Designing a minibinder against a family 2 glycosyl transferase

The target is a family 2 glycosyl transferase from Rhodobacterales, possibly just one domain of that protein.

Target sequence: MRIAAITMVYRDYWALAQWYRHYAAQLGAANLYIVSHGSDPKISELCPGSSVITIPRESFDGFDRERSEMLNAFQLALLKVYDWVLRTDADELICWDPQRYDGLADVFAQNAEFPVLTALGMDLVAMSPSTVGEPFQDVRDAGFSGHYSKAFALRIPAGLNLHGVKVAPRNLQRFPFHMPKGLFLVHLKYANREALFDANTVRHQVATSKGIGLPGTAWKEAYAETENFFETFENKELLPWDDAEEQAHAFFSDKPSRIERYSVIKTRVRKWPYRTVLPNWFATL

Starting minibinder: MTPREKEIQAQIDALKAILDVIADAEWDPEHNTPFPESDEATSITQALQDAADVVEAPVDALRRLLE

A model of the two together, with the target as the first chain:
């Protein structure tokens, strides 16, 4: 089985280092494709033995749409020589329950009857300001999320859009939606407070260069939203992992949205009122 | 197509226009600006999804009249 992983990145060095280490260990560095948004030699330094592809960074207008369309074209090309293409943001790690799967290749082997896989998403959270260290070993507080319960892997020539799969309109109502048990997407944005502060600084610089809003206002809003996230998370009711996993899977795998306007099938976004603590086995992946 | 079938199709098209507004309010890929990741934004998105379900029911029923 031949599996490729692709991502696109601008600066996010800590997240990219986590992404590279995780997928290189599972798939081999030669099967990783990192699209560097602008020339940045640090991207190549962080991803030894992988394919780093530099694209221009000339304009911000329509940027996320053009980026998505480029990645859709690239995954179609890779599917000519790979059996599966895995696509995540640089701060997203696909994780599995080791009692169900021996690794990413086994996830795809056991789910080979499905054209596209969706993972049950979560935020990994450095809940205390003093929480510092590696994901899973030192940072283990989590909250499930419909936003991050994304279609992430395909074995057929299809596109990804709006965190879901784009299908031909005639297939929209019958195309399979599959969220395997014991398969997770771990979103790292809130797992490293220093990296989050650095990322917010970059967003402020980009917003200021575009003339979007008042410079101080945009910066203040980003930091206020960050503090609100941590406060809201800390106040969530603790639900032990076994109960949280079972309930969240049932909750988010039920009746996906099938959006005719965009011809997309995606996980419904629903309010999840709990936090949980990841089991120790996440650190063994 | 009969005059009645044309009227049913016009009703479907009007309801689908509402579904398009709901879909664009939830996520607009042309503007590339999703709702902020917060409990408030999640509640708004959930309400939009629920509204879409309510509108889809009569669309499905009307489509069955044209089968």
């Amino acid at each position: 089985m031949r599996i490729a992983a692709i991502t696109m990145v601008y600066r996010d060095y800590w997240a990219l280092a986590q992404w590279y280490r995780h997928y290189a260990a599972q798939l081999g560095a030669a099967n990783l494709y990192i699209v560097s948004h602008g020339s940045d030699p640090k991207i190549s330094e962080l991803c030894p033995g992988s394919s780093v592809i530099t694209i221009p960074r000339e304009s911000f207008d329509g940027f996320d749409r053009e980026r998505s369309e480029m990645l859709n074209a690239f995954q179609l090309a890779l599917l000519k020589v790979y059996d599966w293409v895995l696509r995540t943001d640089a701060d997203e790690l696909i994780c599995w329950d080791p009692q169900r799967y021996d690794g990413l290749a086994d996830v795809f082997a056991q789910n080979a009857e499905f054209p596209v896989l969706t993972a049950l998403g979560m935020d990994l959270v450095a809940m205390s300001p003093s929480t510092v260290g590696e994901p899973f070993q030192d940072v283990r507080d989590a909250g499930f999320s419909g936003h991050y319960s994304k279609a992430f892997a395909l074995r057929i020539p299809a596109g990804l859009n709006l965190h879901g799969v784009k299908v031909a309109p005639r297939n929209l109502q019958r195309f399979p939606f599959h969220m395997p048990k014991g398969l997770f997407l771990v979103h790292l944005k809130y797992a490293n407070r220093e990296a989050l502060f650095d990322a917010n600084t970059v967003r402020h610089q980009v917003a200021t260069s575009k003339g979007i809003g008042l410079p101080g206002t945009a910066w203040k809003e980003a930091y206020a939203e960050t503090e609100n996230f941590f406060e809201t998370f800390e106040n969530k009711e603790l639900l032990p992992w076994d109960d949280a996993e079972e309930q969240a899977h049932a909750f988010f795998s039920d009746k996906p949205s099938r959006i005719e306007r965009y011809s997309v099938i995606k996980t419904r976004v629903r309010k999840w009122p709990y936090r949980t603590v990841l089991p120790n086995w996440f650190a063994t992946l | 197509m009969t005059p009645r079938e044309k009227e049913i199709q016009a009703q479907i098209d009007a309801l689908k226009a509402i579904l398009d507004v709901i879909a664009d309010a939830e996520w607009d890929p042309e503007h590339n600006t999703p709702f902020p990741e917060s409990d408030e934004a999640t509640s708004i998105t959930q309400a939009l999804q629920d509204a879409a379900d309510v509108v889809e029911a009569p669309v499905d029923a009307l489509r069955r009249l044209l089968e």

All structures and effects on binding described here are computed predictions that have not been tested by experiment.

Variant 1. A23->L/E30->V/P36->S ranks far worse than the starting sequence, which remains the working design. In the binder's first helix, A23 rests against target R261 and Y262; leucine reaches I259 and R261 but loses Y262. Nearby, V30 makes a backbone hydrogen bond with target R65, while S36 in the loop only grazes target H147. Leucine may be too large for the space that alanine fills, though any of the three mutations could be responsible.

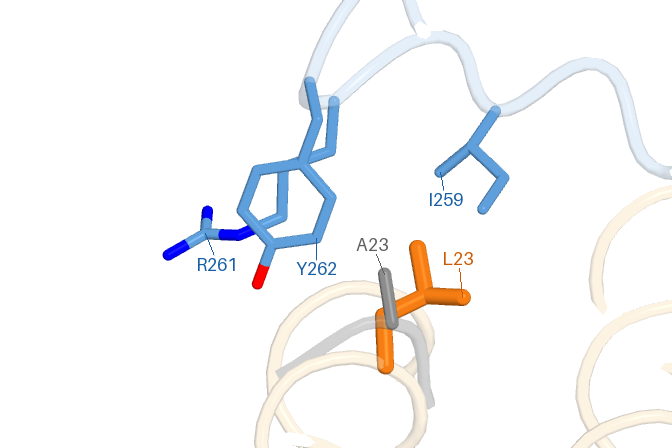
A23->L beside target I259, R261 and Y262, with the old side chain in gray, the new one in orange and target residues in blue. Here and below, any dashes link polar atoms that lie close in one sampled model; the text goes by what most predictions agree on, which may be fewer bonds.

Variant 2. D24->E/Q46->H/R63->K underperforms badly in silico. Originally, D24 in helix 1 forms a salt bridge with target R261 and a hydrogen bond with Y262. In helix 2, Q46 hydrogen-bonds to the backbone of target K271, and R63 pairs with target E260. The model cannot place the variant reliably, so its contacts are unknown. Since two of the swaps preserve charge, side-chain length and shape may matter too.

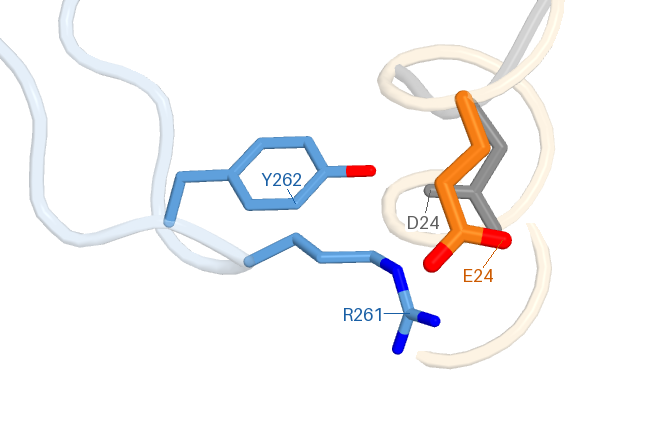
D24->E near target R261 and Y262, with the variant overlaid on the earlier design's pose.

Variant 3. With D20->E/Q46->R/D53->M, the design is much less likely to bind, by the model. D20 in helix 1 and D53 in helix 2 normally form salt bridges with target R261 and R268, respectively. No dependable pose emerges, but the chemistry suggests a problem: methionine removes one acidic partner, and R46 puts a positive charge where glutamine sat beside target R270 and K271.

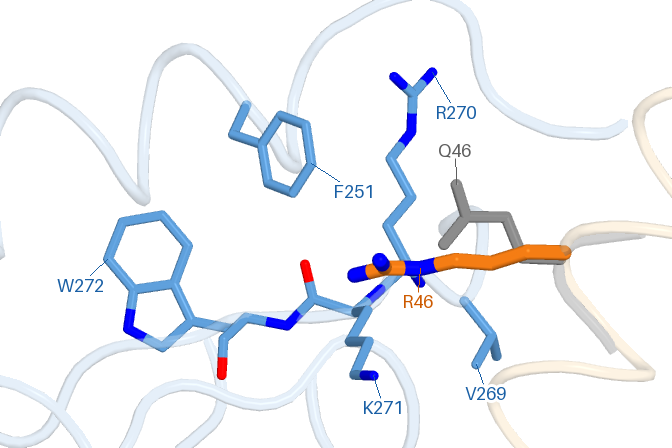
Q46->R near target V269, R270 and K271, with the variant overlaid on the earlier design's pose.

Variant 4. D24->K/N32->Q/Q49->L also ranks far worse, and its placement is uncertain. Lysine reverses the charge facing target R261. Leucine cannot make the side-chain hydrogen bond that Q49, in helix 2, forms with the backbone of target V269. Either change could be costly, as could lengthening N32, which lies against target R65 at the end of helix 1.

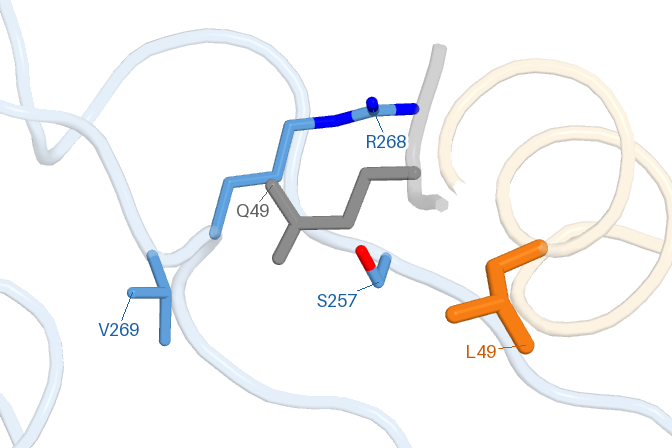
Q49->L near target S257, R268 and V269, with the variant overlaid on the earlier design's pose.

Variant 5. D24->N/N32->F/S43->E is expected to reduce affinity sharply. N24 keeps the hydrogen bond to target Y262 but, being neutral, loses the salt bridge to R261. F32 finds no lasting partner. E43 in helix 2 gains a salt bridge with target K271, and the binder shifts, bringing its P34 and F35 to target K189. These new contacts apparently do not make up for the losses.

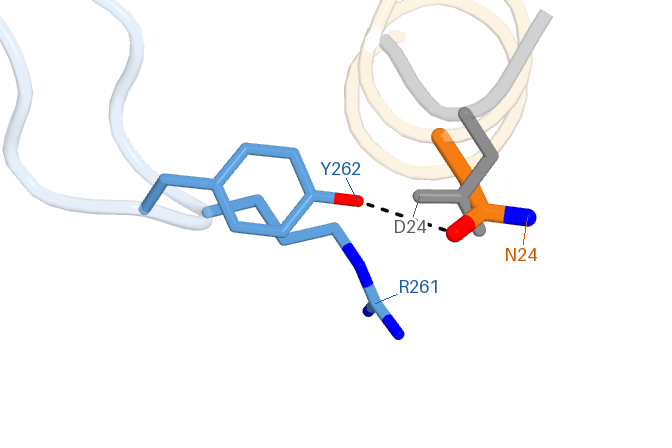
D24->N beside target R261 and Y262.

Variant 6. W27->Y/Q49->E/R63->E ranks worse than the working design. Y27 in helix 1 retains tryptophan's contact with target L162 and adds I259, Y262 and K266. E49 preserves the hydrogen bond to the target V269 backbone and pairs with K266. The clearest loss is at binder position 63, where an acid replaces the arginine that paired with target E260. That reversal plausibly outweighs the gains, although it is not tested alone.

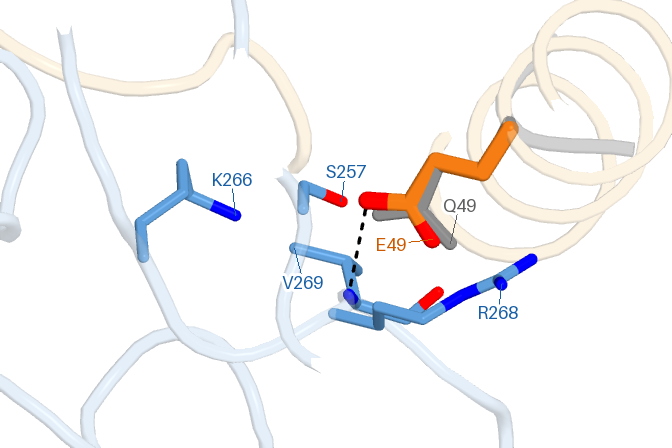
Q49->E beside target S257, K266, R268 and V269.

Variant 7. D20->N on its own ranks about the same, and the working design is kept. Asparagine still lies against target R261 but forms no salt bridge. The charge at binder position 20 therefore looks dispensable, perhaps because D24, one helical turn away, can pair with the same arginine.

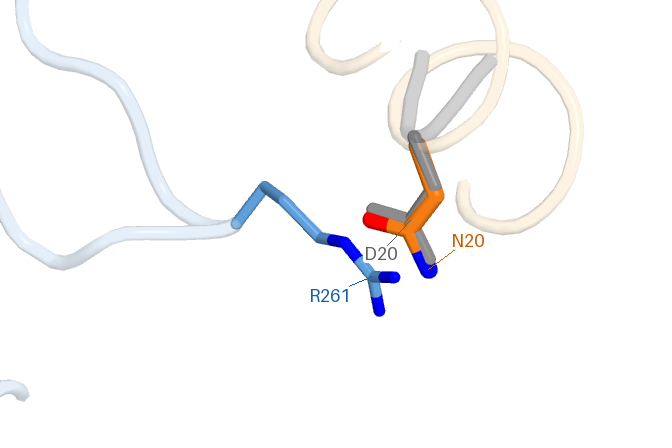
D20->N beside target R261.

Variant 8. D20->H/D24->W/N32->I underperforms by a wide margin in silico. Both aspartates facing target R261 become bulky rings, and the asparagine beside target R65 becomes hydrophobic. The predicted pose is too uncertain to interpret. Leaving R261 without either acidic partner is one reasonable explanation, and crowding is another.

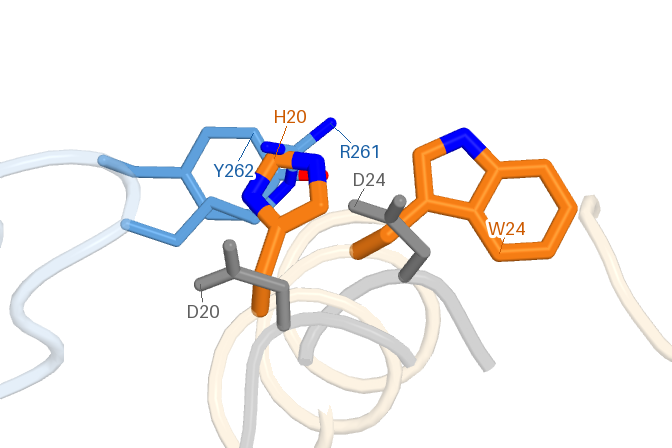
D24->W and D20->H near target R261 and Y262, with the variant overlaid on the earlier design's pose.

Variant 9. For D20->Q/P29->D/N32->Y, the model predicts much weaker binding. Q20 touches target R261 without a salt bridge. Near the end of helix 1, P29 had brushed target R65 and Y262 and N32 had rested on R65, but neither replacement holds a contact. The binder settles differently, with its E30 reaching target L162 and K266. Since variant 7 tolerates a neutral residue at 20, suspicion falls on the other two mutations or on glutamine's extra length.

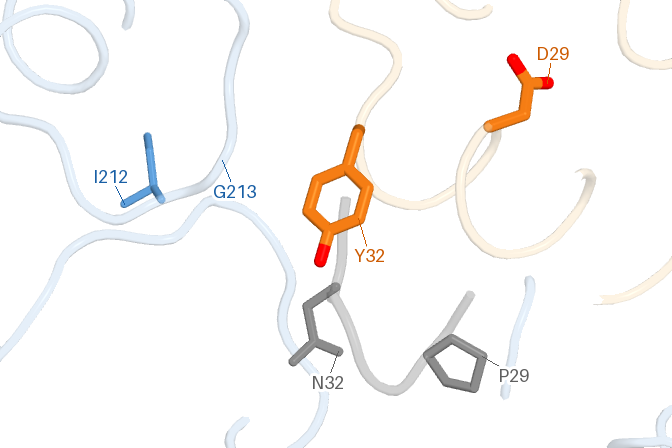
N32->Y and P29->D with target I212 and G213, showing the old binder overlaid on the new pose.

Variant 10. D20->Q/Q46->E/E56->S ranks worse. Q20 again lacks the salt bridge to target R261, and S56 in helix 2 gives up a marginal contact with target R258. E46 stays against target R270 but loses the hydrogen bond to the K271 backbone, with no salt bridge in return. Several small losses may be adding up.

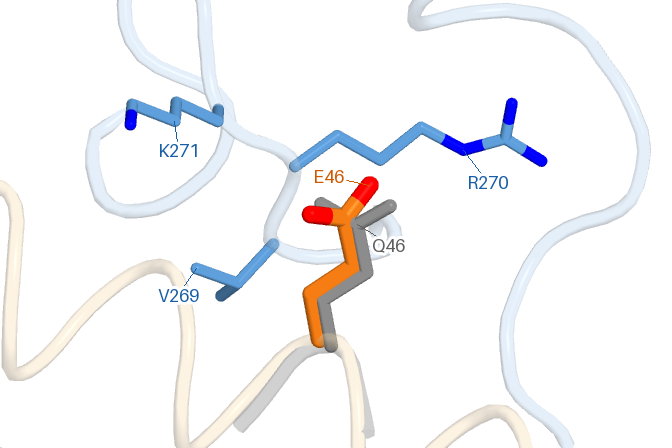
Q46->E beside target V269, R270 and K271.

Variant 11. A23->I/E26->D/Q46->F is far less likely to bind, by the model, and has no trustworthy pose. Isoleucine adds bulk where alanine meets target R261 and Y262. Aspartate shortens the helix 1 acid that reaches target K266, and phenylalanine cannot reproduce glutamine's hydrogen bond to the target K271 backbone. Their individual costs cannot be separated.

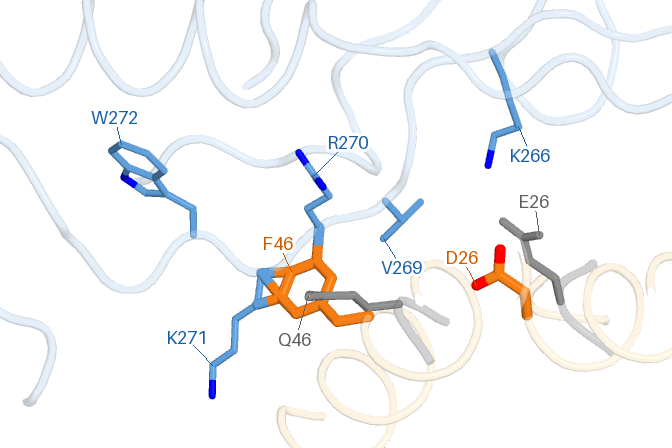
Q46->F and E26->D near target K266, V269, R270, K271 and W272.

Variant 12. E56->D leaves the ranking essentially unchanged and is not adopted. Glutamate only skims target R258, and the shorter aspartate has no consistent partner. This helix 2 position seems to lie at the edge of the interface, with little to lose.

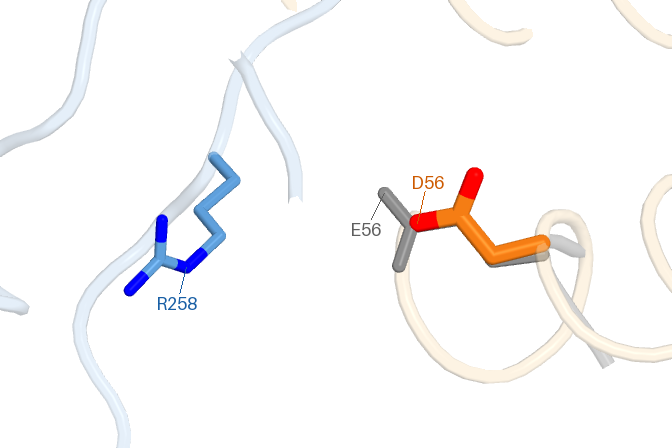
E56->D near target R258.

Variant 13. E26->I/T42->V/Q49->E performs about as well as the working design in silico, so it does not replace it. I26 loses the salt bridge to target K266, and V42 in helix 2 keeps target V269 and K271 but not R270. E49 retains the hydrogen bond to the V269 backbone and, along with binder D50, gains a salt bridge to target R270. Gains and losses may cancel, and the K266 pairing appears not to be essential.

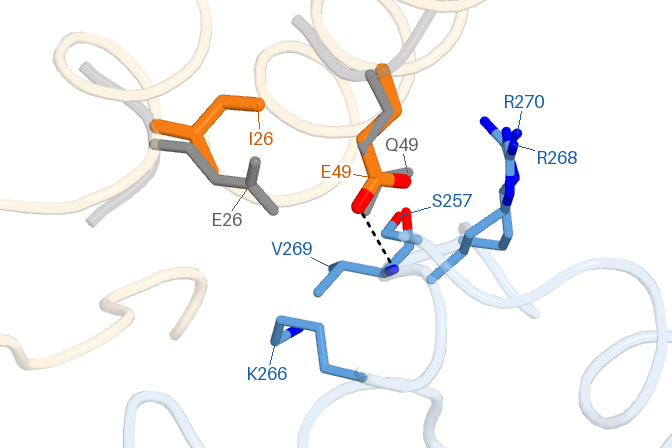
Q49->E and E26->I near target S257, K266, R268, V269 and R270.

Variant 14. V59->R ranks better and becomes the working design. Valine, late in helix 2, has no lasting contact, whereas the long, positive arginine forms a salt bridge with target E260. It sits one turn from R63, the binder's existing partner for that acid on this helix. Binder W27 and P36 also pick up target H163 and E225. The mutation stands alone, so it earns the credit, most plausibly through the new charge pair.

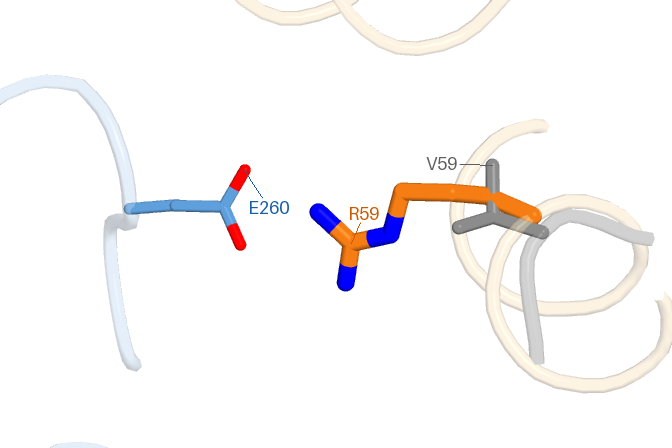
V59->R beside target E260.

Variant 15. Q49->F, added to the R59 design, is expected to reduce affinity greatly. Glutamine lies along target R268 and V269 and hydrogen-bonds to the V269 backbone. Phenylalanine loses all of this and meets S257 and I259 instead. Binder W27, P36 and E37 also lose contacts, with target H163, E225 and Y148 respectively. This single mutation suggests that the hydrogen bond helps seat the binder, consistent with the milder outcomes for glutamate, which preserves it.

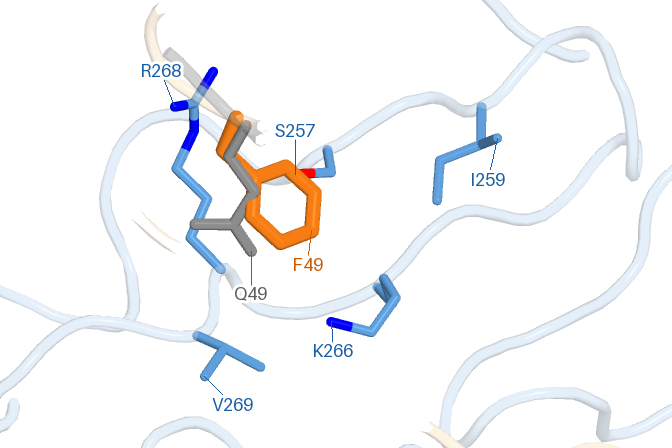
Q49->F near target S257, I259, K266, R268 and V269.

Variant 16. P29->R/E37->D/Q46->E outperforms the R59 design in silico, and all three mutations join the working design. In the loop, E37 had rested against target Y148; the shorter D37 also touches H147 and hydrogen-bonds to Y148 and Y190, although it remains near the like-charged D123. E46 trades the hydrogen bond to the target K271 backbone for a salt bridge with R270, while R29 has no persistent contact. The binder shifts, bringing its W27 to target Y262 and its E30 to L162 and H163. The new polar contacts may explain the gain, but no mutation is isolated, and E46 forms no such bridge in variant 10.

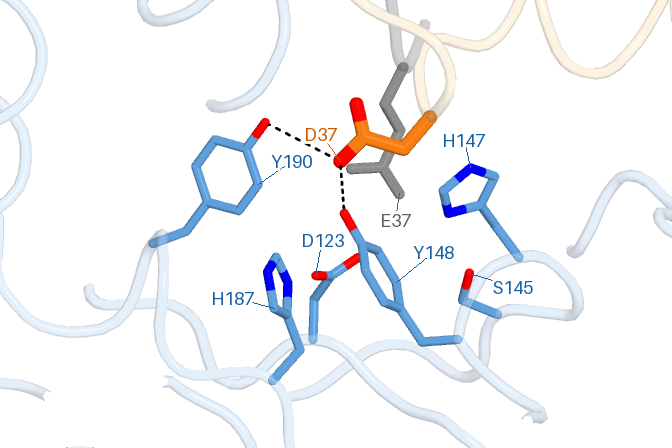
E37->D among target D123, H147, Y148 and Y190.

Variant 17. D20->N, made in this newer background, ranks level with the working design and is not carried forward. As in variant 7, asparagine stays against target R261 without the salt bridge. Binder W27 gains target R65, P36 loses target H147, and D37 no longer sits close to target D123. Again the charge at position 20 seems optional.

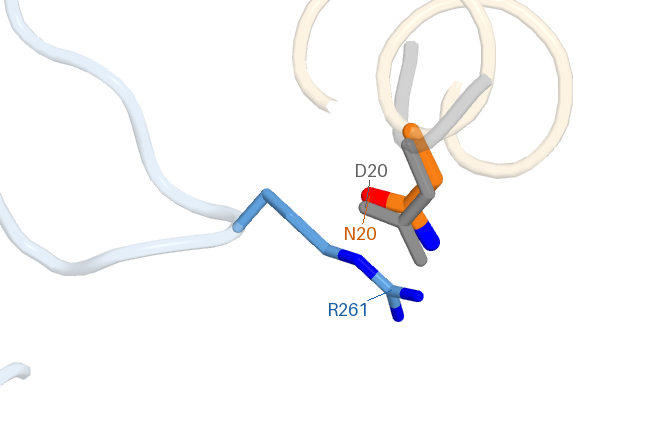
D20->N beside target R261 in the newer background.

The best design overall is variant 16, carrying P29->R/E37->D/Q46->E/V59->R. It ranks far better than the starting sequence, and its interface is predicted with confidence.

Final sequence: MTPREKEIQAQIDALKAILDVIADAEWDREHNTPFPDSDEATSITEALQDAADVVEAPRDALRRLLE

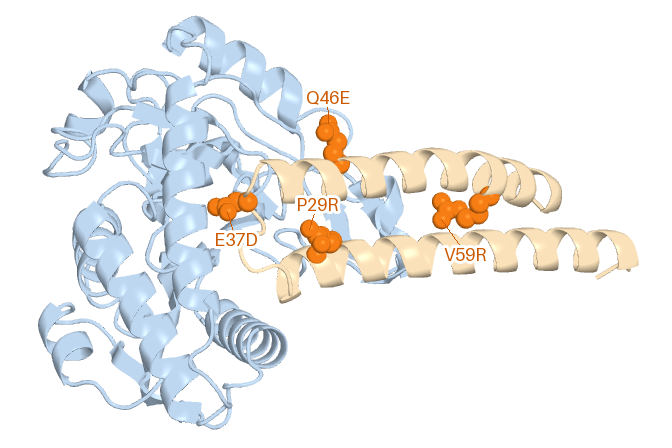
The final complex, with the target in pale blue, the binder in pale orange and the side chains that differ from the start as orange spheres.

The predictions favor a binder that matches the charges along the target's 260–271 stretch. On helix 2, acidic E46 and D50 face target R270, D53 faces R268, and basic R59 and R63 meet E260. The best-supported choices are arginine at binder position 59 and, at 49, a side chain that hydrogen-bonds to the target V269 backbone: glutamine, or possibly glutamate. Binder T42 and T45 provide compact contacts with V269.

On helix 1, the model favors aspartate at 24 for target R261 and Y262, a small alanine at 23, and an aromatic residue at 27 against target L162. Every replacement of A23 or D24 fares poorly, though always alongside other mutations. Binder E26 pairs with target K266 and E30 hydrogen-bonds to H163. In the loop, F35 lies against target E221, A222 and E225, and the short, polar D37 engages Y148 and Y190. Binder position 20 accepts asparagine, and 56 accepts aspartate.

The clearest thing to avoid is phenylalanine at binder position 49. With less certainty, the predictions also discourage bulk at 23, loss of the aspartate at 24, replacement of N32, a positive or aromatic residue at 46, and an acid at 63 facing target E260.